# Side-chain replacements in a minibinder against indolepyruvate oxidoreductase subunit beta

Target, bacterial indolepyruvate oxidoreductase subunit beta (possibly one domain): MTRNVLLVGVGGQGTILASTLMTIGLMRAGYDVKMSEIHGMSQRGGSVSSQIRYGDAVNSPVIEPGGADLLVAFEKMEALRWLPYLKPGGNVIVNDCQINPVSVATGVAVYPPNICAELAARVPTYVFHAAEEAEKLGNPKVTNVLLLGAVVRTMGLEHIDWDAIIRETVKPAYAEVNVLAFKRGMELIG

Starting minibinder, 66 residues: MSEEELDEAYIQIAYVFLRKKPADMTPEEVENIRRIANAILASENVDKHLVPGARYLLEQLDAAEQ

The predicted pose of the binder on its target:
Amino acid sequence: MTRNVLLVGVGGQGTILASTLMTIGLMRAGYDVKMSEIHGMSQRGGSVSSQIRYGDAVNSPVIEPGGADLLVAFEKMEALRWLPYLKPGGNVIVNDCQINPVSVATGVAVYPPNICAELAARVPTYVFHAAEEAEKLGNPKVTNVLLLGAVVRTMGLEHIDWDAIIRETVKPAYAEVNVLAFKRGMELIG
Amino acid sequence: MSEEELDEAYIQIAYVFLRKKPADMTPEEVENIRRIANAILASENVDKHLVPGARYLLEQLDAAEQ
């Protein structure tokens, strides 16, 4: 059985660290893991995605449309952009964060209203206010690890030693706050 | 259409698709979704990750017409 997780956002939101931590944990747990990332300045301030597939045997890093078990959107318009990749009955984790593309910032286009409410009405959706949660922990830059905690709880991956993985990977000065953010993300799922 | 215009148009048609099942779309909405999705499939300059999404939207419209 292969599980497919698609993490999407806007450049600079830390999707790469979240996907890296997830990949490390899955590999340590003995899964076959394949990952594909889109990097580059051609998407300056634009869409970024990480596709993670894991299971007993994974033949390709590519998630086909309709194939994602979990869509994790760090920015809410990106949830809309990548929604066709979600499988029927799949879950969405969406951070209620708006980062305007240039066309919206200059007034040429309109940012779609009510994205989180429309998602929750149509598909199983967890809406996060990750910036507020990170601020309460005293570090606005841990939203990515907070969202990773939500992923781990949603996918049933709590048996992996995420505390150790986080402490080994992030700078020591930020290890404690990242572990707290991770745990908070799990708590918010339930 | 430019790359940016196609990206903007894609977001708008995806938002229609989020709010409505194909059966509830007006003929104008269906026509517009097909037009934009086909323009994305024909473009050499659009972000490649939009191509699978555009194809998926067309497939959903085709399935609803069966």

Binder helix 1 lays Ile11, Ala14, Tyr15 and Leu18 along a nonpolar target surface formed by Met77, Leu80, Pro112, Pro113 and Leu119. The target's charged Arg81, Glu118 and Arg122 border this strip. From binder helix 3, His49, Pro52 and Tyr56 meet a second target patch comprising Ile38, Pro65, Trp82, Pro84 and Tyr85.

All structures are predicted, and every effect comes from comparing modelled interfaces, with nothing measured. Each step alters the working design, meaning the best sequence so far, and is judged against it.

## Step 1: Y10F and G53W

Replacing Tyr10 in helix 1 with phenylalanine and Gly53 in helix 3 with tryptophan sends computed binding sharply down. Tyr10 lies against target Arg81 and hydrogen-bonds to its backbone, while Gly53 only grazes target Pro84. The variant cannot be placed reliably on the target. Either the missing hydroxyl or crowding by the large indole could be responsible, and neither replacement is kept.

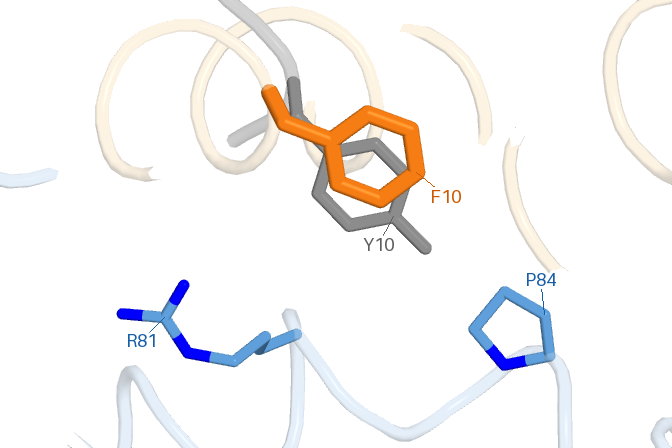
Y10F near target Arg81 and Pro84, with the old side chain gray, the new one orange and target residues blue. Each close-up shows one of several predicted models, with close polar atoms joined by dashes; the description keeps to bonds found in a majority of the models.

## Step 2: L57P

Computed binding goes down steeply when Leu57 in helix 3 becomes proline. Neither residue holds a stable target contact here, but binder Glu8 loses its hydrogen bond to target Ser103 and binder Ile11 leaves target Arg81. Proline lacks the amide hydrogen that a helix needs, so it may distort helix 3 and shift the binder's seating.

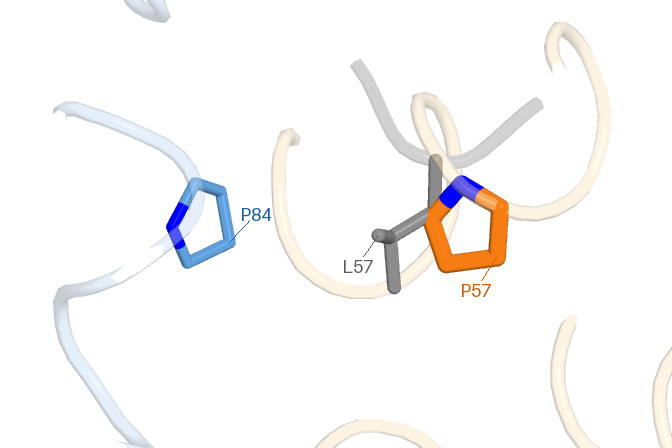
L57P beside target Pro84.

## Step 3: D7Y

With tyrosine replacing Asp7 in helix 1, computed binding goes down. The aspartate forms a salt bridge with target Arg81. The tyrosine instead rests against target Arg44, Met77 and Arg81 and hydrogen-bonds to Glu78, while binder Tyr10 loses its bond to the Arg81 backbone. The broader contact apparently does not repay these losses, even though binder Asp47 now pairs with the arginine.

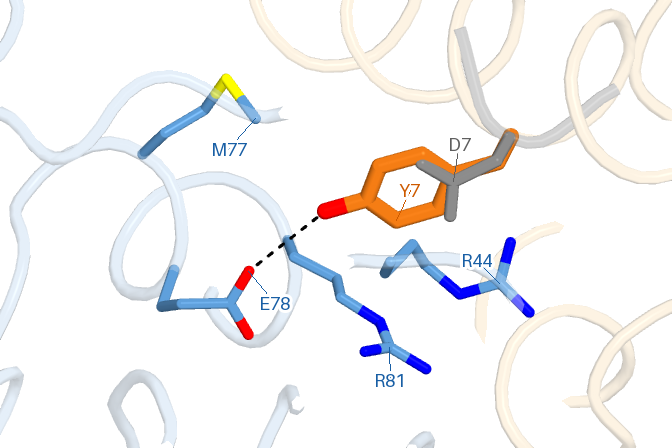
D7Y among target Arg44, Met77, Glu78 and Arg81.

## Step 4: L18Y

Exchanging Leu18 in helix 1 for tyrosine takes computed binding far down. The leucine nestles among target Leu80, Glu118, Leu119 and Arg122, with its backbone hydrogen-bonded to Arg122. No dependable bound arrangement emerges for the variant, suggesting that a long, rigid ring with a polar tip fits this recess poorly. The starting sequence remains the working design.

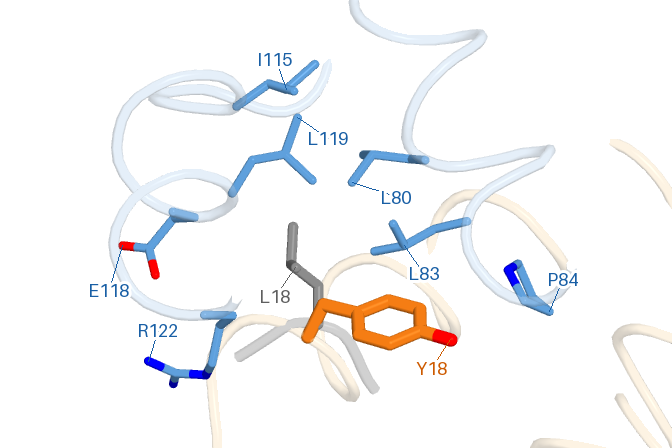
L18Y with surrounding target residues, including Leu80, Glu118, Leu119 and Arg122.

## Step 5: P52K

Replacing Pro52 in helix 3 with lysine sends computed binding sharply up. The proline touches target Pro65 and Tyr85, whereas the lysine keeps the Pro65 contact and reaches target Glu64 to form a salt bridge. Binder Tyr56 and Leu57 gain contacts with target Gly66 and Pro84, respectively, and binder Leu18 reaches target Leu83, although binder Tyr10 loses its hydrogen bond.

The gain plausibly reflects the new charge pair, perhaps helped by a more regular helix without proline. This variant becomes the working design.

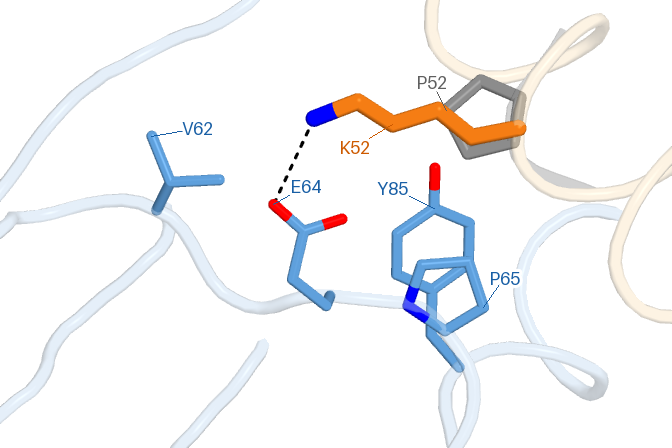
P52K with target Val62, Glu64, Pro65 and Tyr85.

## Step 6: E3A

Computed binding is essentially unchanged when Glu3, early in helix 1, becomes alanine. The glutamate merely brushes target Ser42, and the alanine has no persistent partner, as expected of a position at the edge of the interface. The replacement is not carried forward.

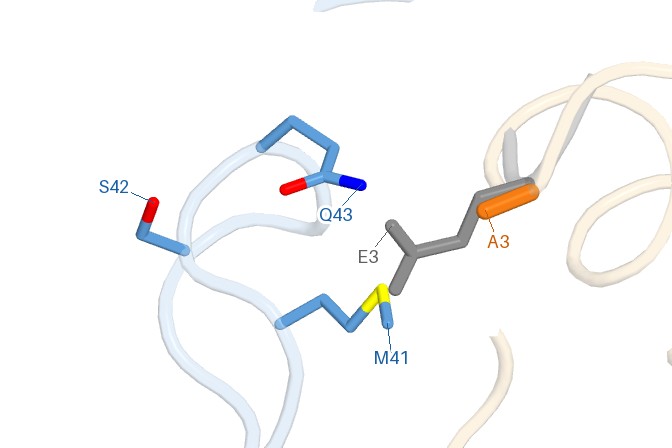
E3A near target Met41, Ser42 and Gln43.

## Step 7: L18Y

Tyrosine replaces Leu18 again, now alongside Lys52, and computed binding goes far down. In this background the leucine contacts target Leu83 as well as Leu80, Glu118, Leu119 and Arg122. Once more the variant has no trustworthy placement, so the salt bridge on helix 3 seems unable to offset a poor fit on helix 1.

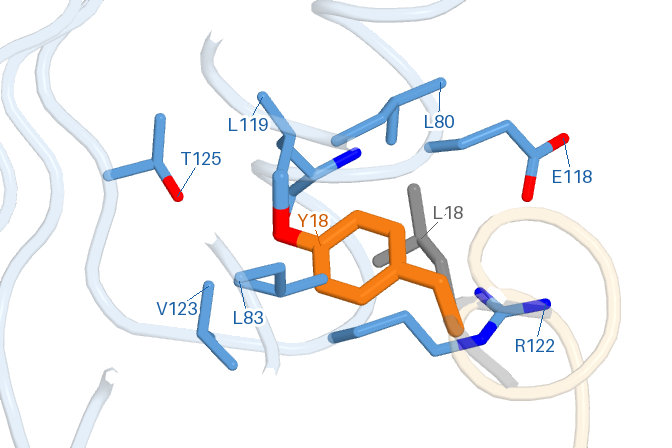
L18Y amid target residues including Leu80, Leu83, Leu119 and Arg122.

## Step 8: H49I

Isoleucine in place of His49 in helix 3 brings computed binding down. The histidine lies against target Trp82, and its backbone hydrogen-bonds to target Tyr85. Isoleucine preserves both interactions and adds packing with target Ile38 and Tyr85, so the contacts do not explain the decline. A flat ring may suit this aromatic patch better than a branched aliphatic group.

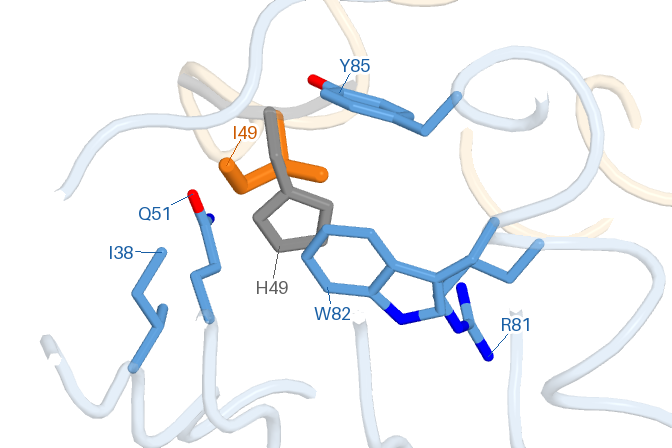
H49I with target Ile38, Gln51, Arg81, Trp82 and Tyr85.

## Step 9: D7A and R19D

When Asp7 becomes alanine and Arg19 becomes aspartate, both in helix 1, computed binding goes down heavily. Asp7 pairs with target Arg81, while Arg19 lies against target Glu118 and bonds through its backbone to target Arg122. The variant's position on the target is too uncertain to interpret. Alanine cannot form the salt bridge, and the new aspartate may repel Glu118, but their shares of the loss cannot be separated.

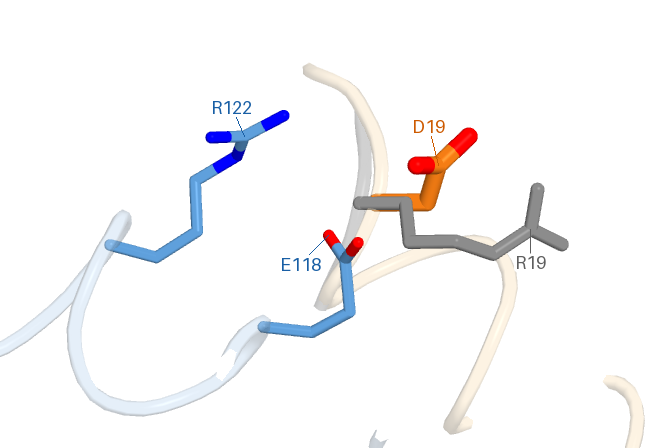
R19D beside target Glu118 and Arg122.

## Step 10: Y15F and L18Y

Phenylalanine at position 15 and tyrosine at position 18, a turn apart in helix 1, together drive computed binding far down. Phe15 retains target Leu80 and Glu118 but loses Pro112 and Pro113, including the hydrogen bond to the Pro113 backbone. Tyr18 gives up the leucine's packing with target Leu80, Glu118, Leu119 and Arg122 and lies against Leu83 and Pro84. Given its effect alone, L18Y is the likelier cause.

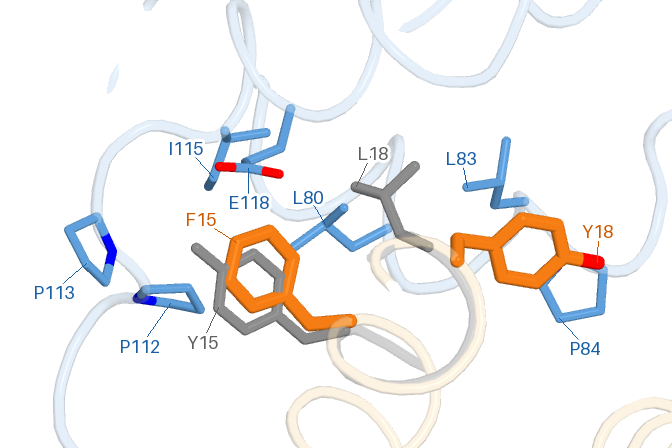
L18Y and Y15F with target residues including Leu80, Leu83, Pro84, Pro112 and Pro113.

## Step 11: L57R

Computed binding goes down markedly with arginine replacing Leu57 in helix 3. Both side chains touch target Pro84, but in the variant binder Leu18 loses packing with target Leu83 and Arg122, and binder Tyr15 with target Glu118. As with proline at this position, the changes appear in the other helix, suggesting that the nonpolar leucine helps seat the binder as a whole.

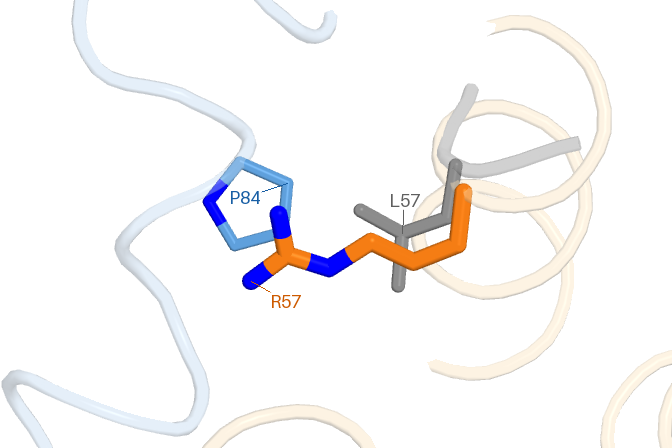
L57R next to target Pro84.

## Step 12: H49L and K52L

Placing leucine at both His49 and Lys52 in helix 3 takes computed binding steeply down. Leu49 contacts target Ile38, Trp82 and Tyr85, much as isoleucine does. Leu52 still touches target Pro65 but has no charge to offer Glu64. The lost salt bridge is a likely contributor, though removing the histidine ring may also cost something.

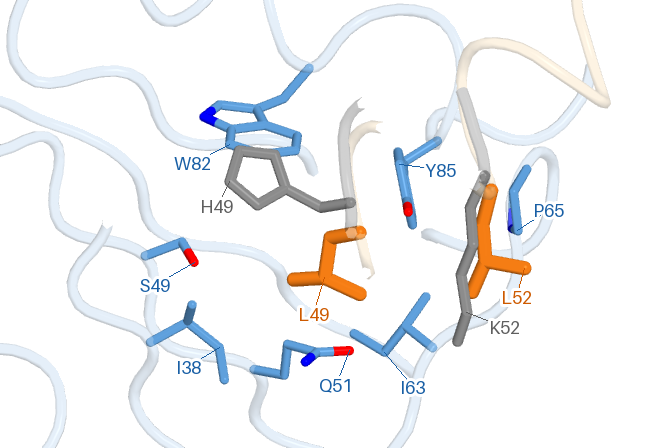
H49L and K52L with target residues including Ile38, Pro65, Trp82 and Tyr85.

## Step 13: D47E and K52L

Glutamate replaces the binder's loop residue Asp47 while leucine replaces Lys52, and computed binding goes far down. Asp47 only skims target Gly40, Met41 and Ser42, whereas the longer glutamate settles against Met41. Leu52 again keeps target Pro65 without the bridge to Glu64, and binder Leu57 leaves target Pro84. Both K52L variants point to the value of the charge, although neither isolates it.

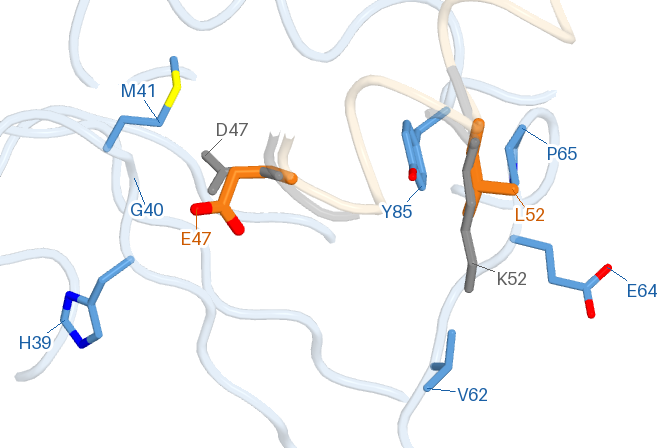
K52L and D47E near target residues including Gly40, Met41, Glu64 and Pro65.

## Step 14: E8D and Y15F

With Glu8 shortened to aspartate and Tyr15 changed to phenylalanine, both in helix 1, computed binding goes up. Asp8 keeps the hydrogen bond to target Ser103 and the contact with Ala109, but no longer packs against the serine. Phe15 loses the hydrogen bond to the target Pro113 backbone while its ring stays against Leu80, Pro112, Pro113 and Glu118.

The contacts offer no clear reason for the gain. A shorter acid may be easier to hold in place, or a plain ring may suit the largely nonpolar surface, but neither replacement can be credited alone. Both join Lys52 in the working design.

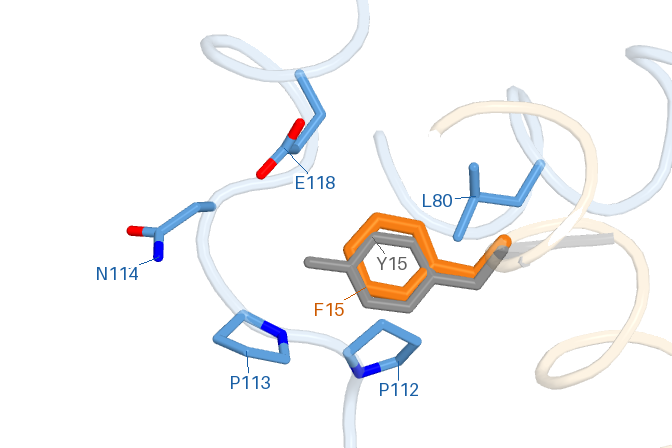
Y15F with target Leu80, Pro112, Pro113, Asn114 and Glu118.

## Step 15: I11V

Trimming Ile11 in helix 1 to valine leaves computed binding about level. Both residues touch target Met77 and Arg81, and valine trades target Pro112 for Leu80. The patch appears to accept either branched nonpolar side chain, and the working design keeps isoleucine.

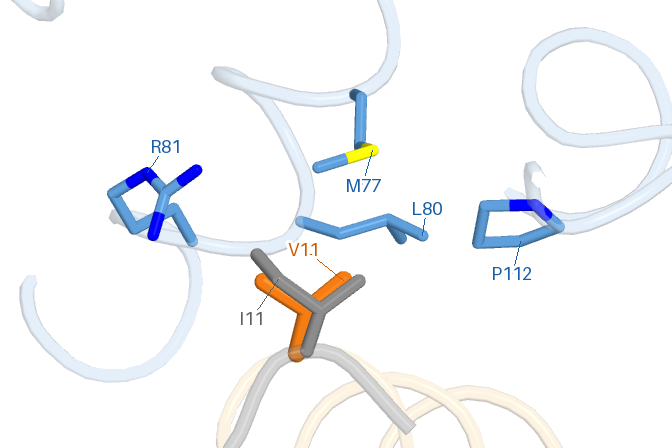
I11V among target Met77, Leu80, Arg81 and Pro112.

## Step 16: E4W and D7Y

Computed binding goes down when Glu4 becomes tryptophan and Asp7 becomes tyrosine in helix 1. Glu4 has no regular target partner, and both new rings lean on target Met41. The salt bridge to target Arg81 disappears, as does the hydrogen bond from binder Gln12 to the target Val110 backbone. As in step 3, aromatic contact seems a poor substitute for the charge pair.

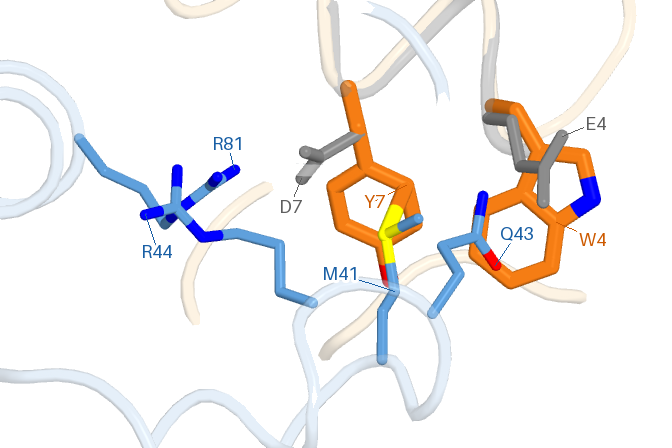
D7Y and E4W with target Met41, Gln43, Arg44 and Arg81.

## Step 17: Q12M and H49Y

Methionine for Gln12 in helix 1, combined with tyrosine for His49 in helix 3, makes no appreciable difference to computed binding. Met12 exchanges the hydrogen bond to the target Val110 backbone for contact with Pro112. Tyr49 preserves the histidine's interactions, adds packing with target Tyr85 and hydrogen-bonds to target Gln51. The replacements may each be neutral or may cancel, and neither is kept.

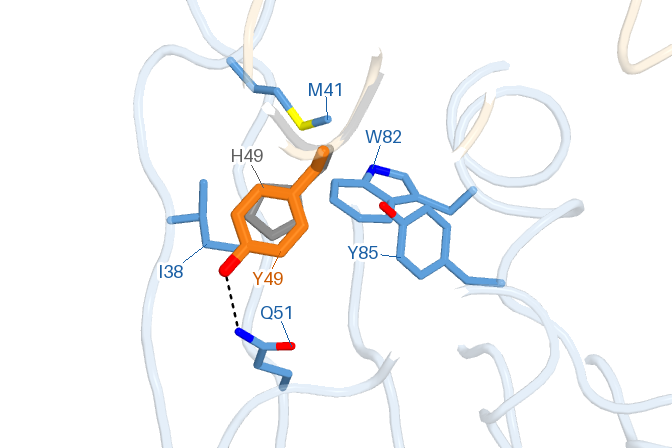
H49Y with target Ile38, Met41, Gln51, Trp82 and Tyr85.

## Step 18: R19W and K52D

Changing Arg19 in helix 1 to tryptophan and Lys52 in helix 3 to aspartate sends computed binding far down. Arg19 lies along target Glu118 and Arg122, which the tryptophan hardly reaches. Asp52 contacts target Pro65 and hydrogen-bonds to Tyr85, but the bridge to Glu64 is gone. Each replacement removes a positive charge beside a target glutamate, so both may contribute.

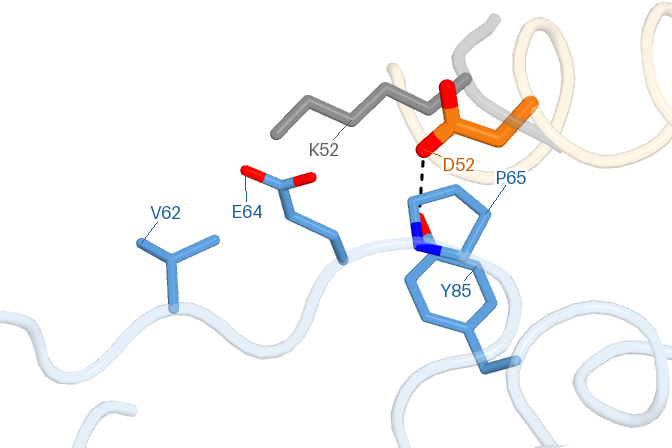
K52D with target Val62, Glu64, Pro65 and Tyr85.

## The design carrying E8D, Y15F and P52K

The best design is the one from step 14, with computed binding far above that of the starting minibinder.

Final sequence: MSEEELDDAYIQIAFVFLRKKPADMTPEEVENIRRIANAILASENVDKHLVKGARYLLEQLDAAEQ

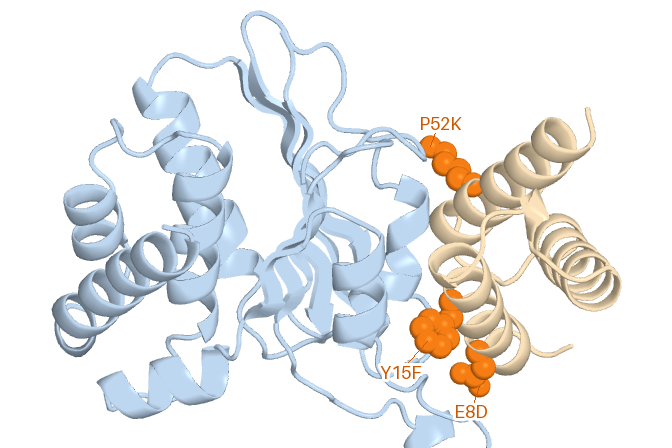
The whole final complex, with the target pale blue, the binder pale orange and the side chains changed by E8D, Y15F and P52K as orange spheres.

## What the predictions favor at this site

On binder helix 1, the predictions favor a nonpolar face fitted to the target strip that runs from Met77 and Pro112 to Leu119. This means isoleucine or valine at position 11, an aromatic ring at 15 that needs no hydroxyl, and leucine at 18. Around that face, Asp7 pairs with target Arg81, Asp8 bonds to target Ser103, and Arg19 lies beside target Glu118, although positions 8 and 19 are never varied alone.

On helix 3, the clearest preference is for lysine at 52, opposite target Glu64. Position 49 appears to suit a ring against target Trp82, either histidine or possibly tyrosine, and position 57 favors leucine beside target Pro84.

The predictions argue against tyrosine at 7 or 18, proline or arginine at 57, isoleucine at 49, and loss of the positive charge at 52. At this site, added packing does not make up for a lost salt bridge to target Arg81 or Glu64 in any variant modelled.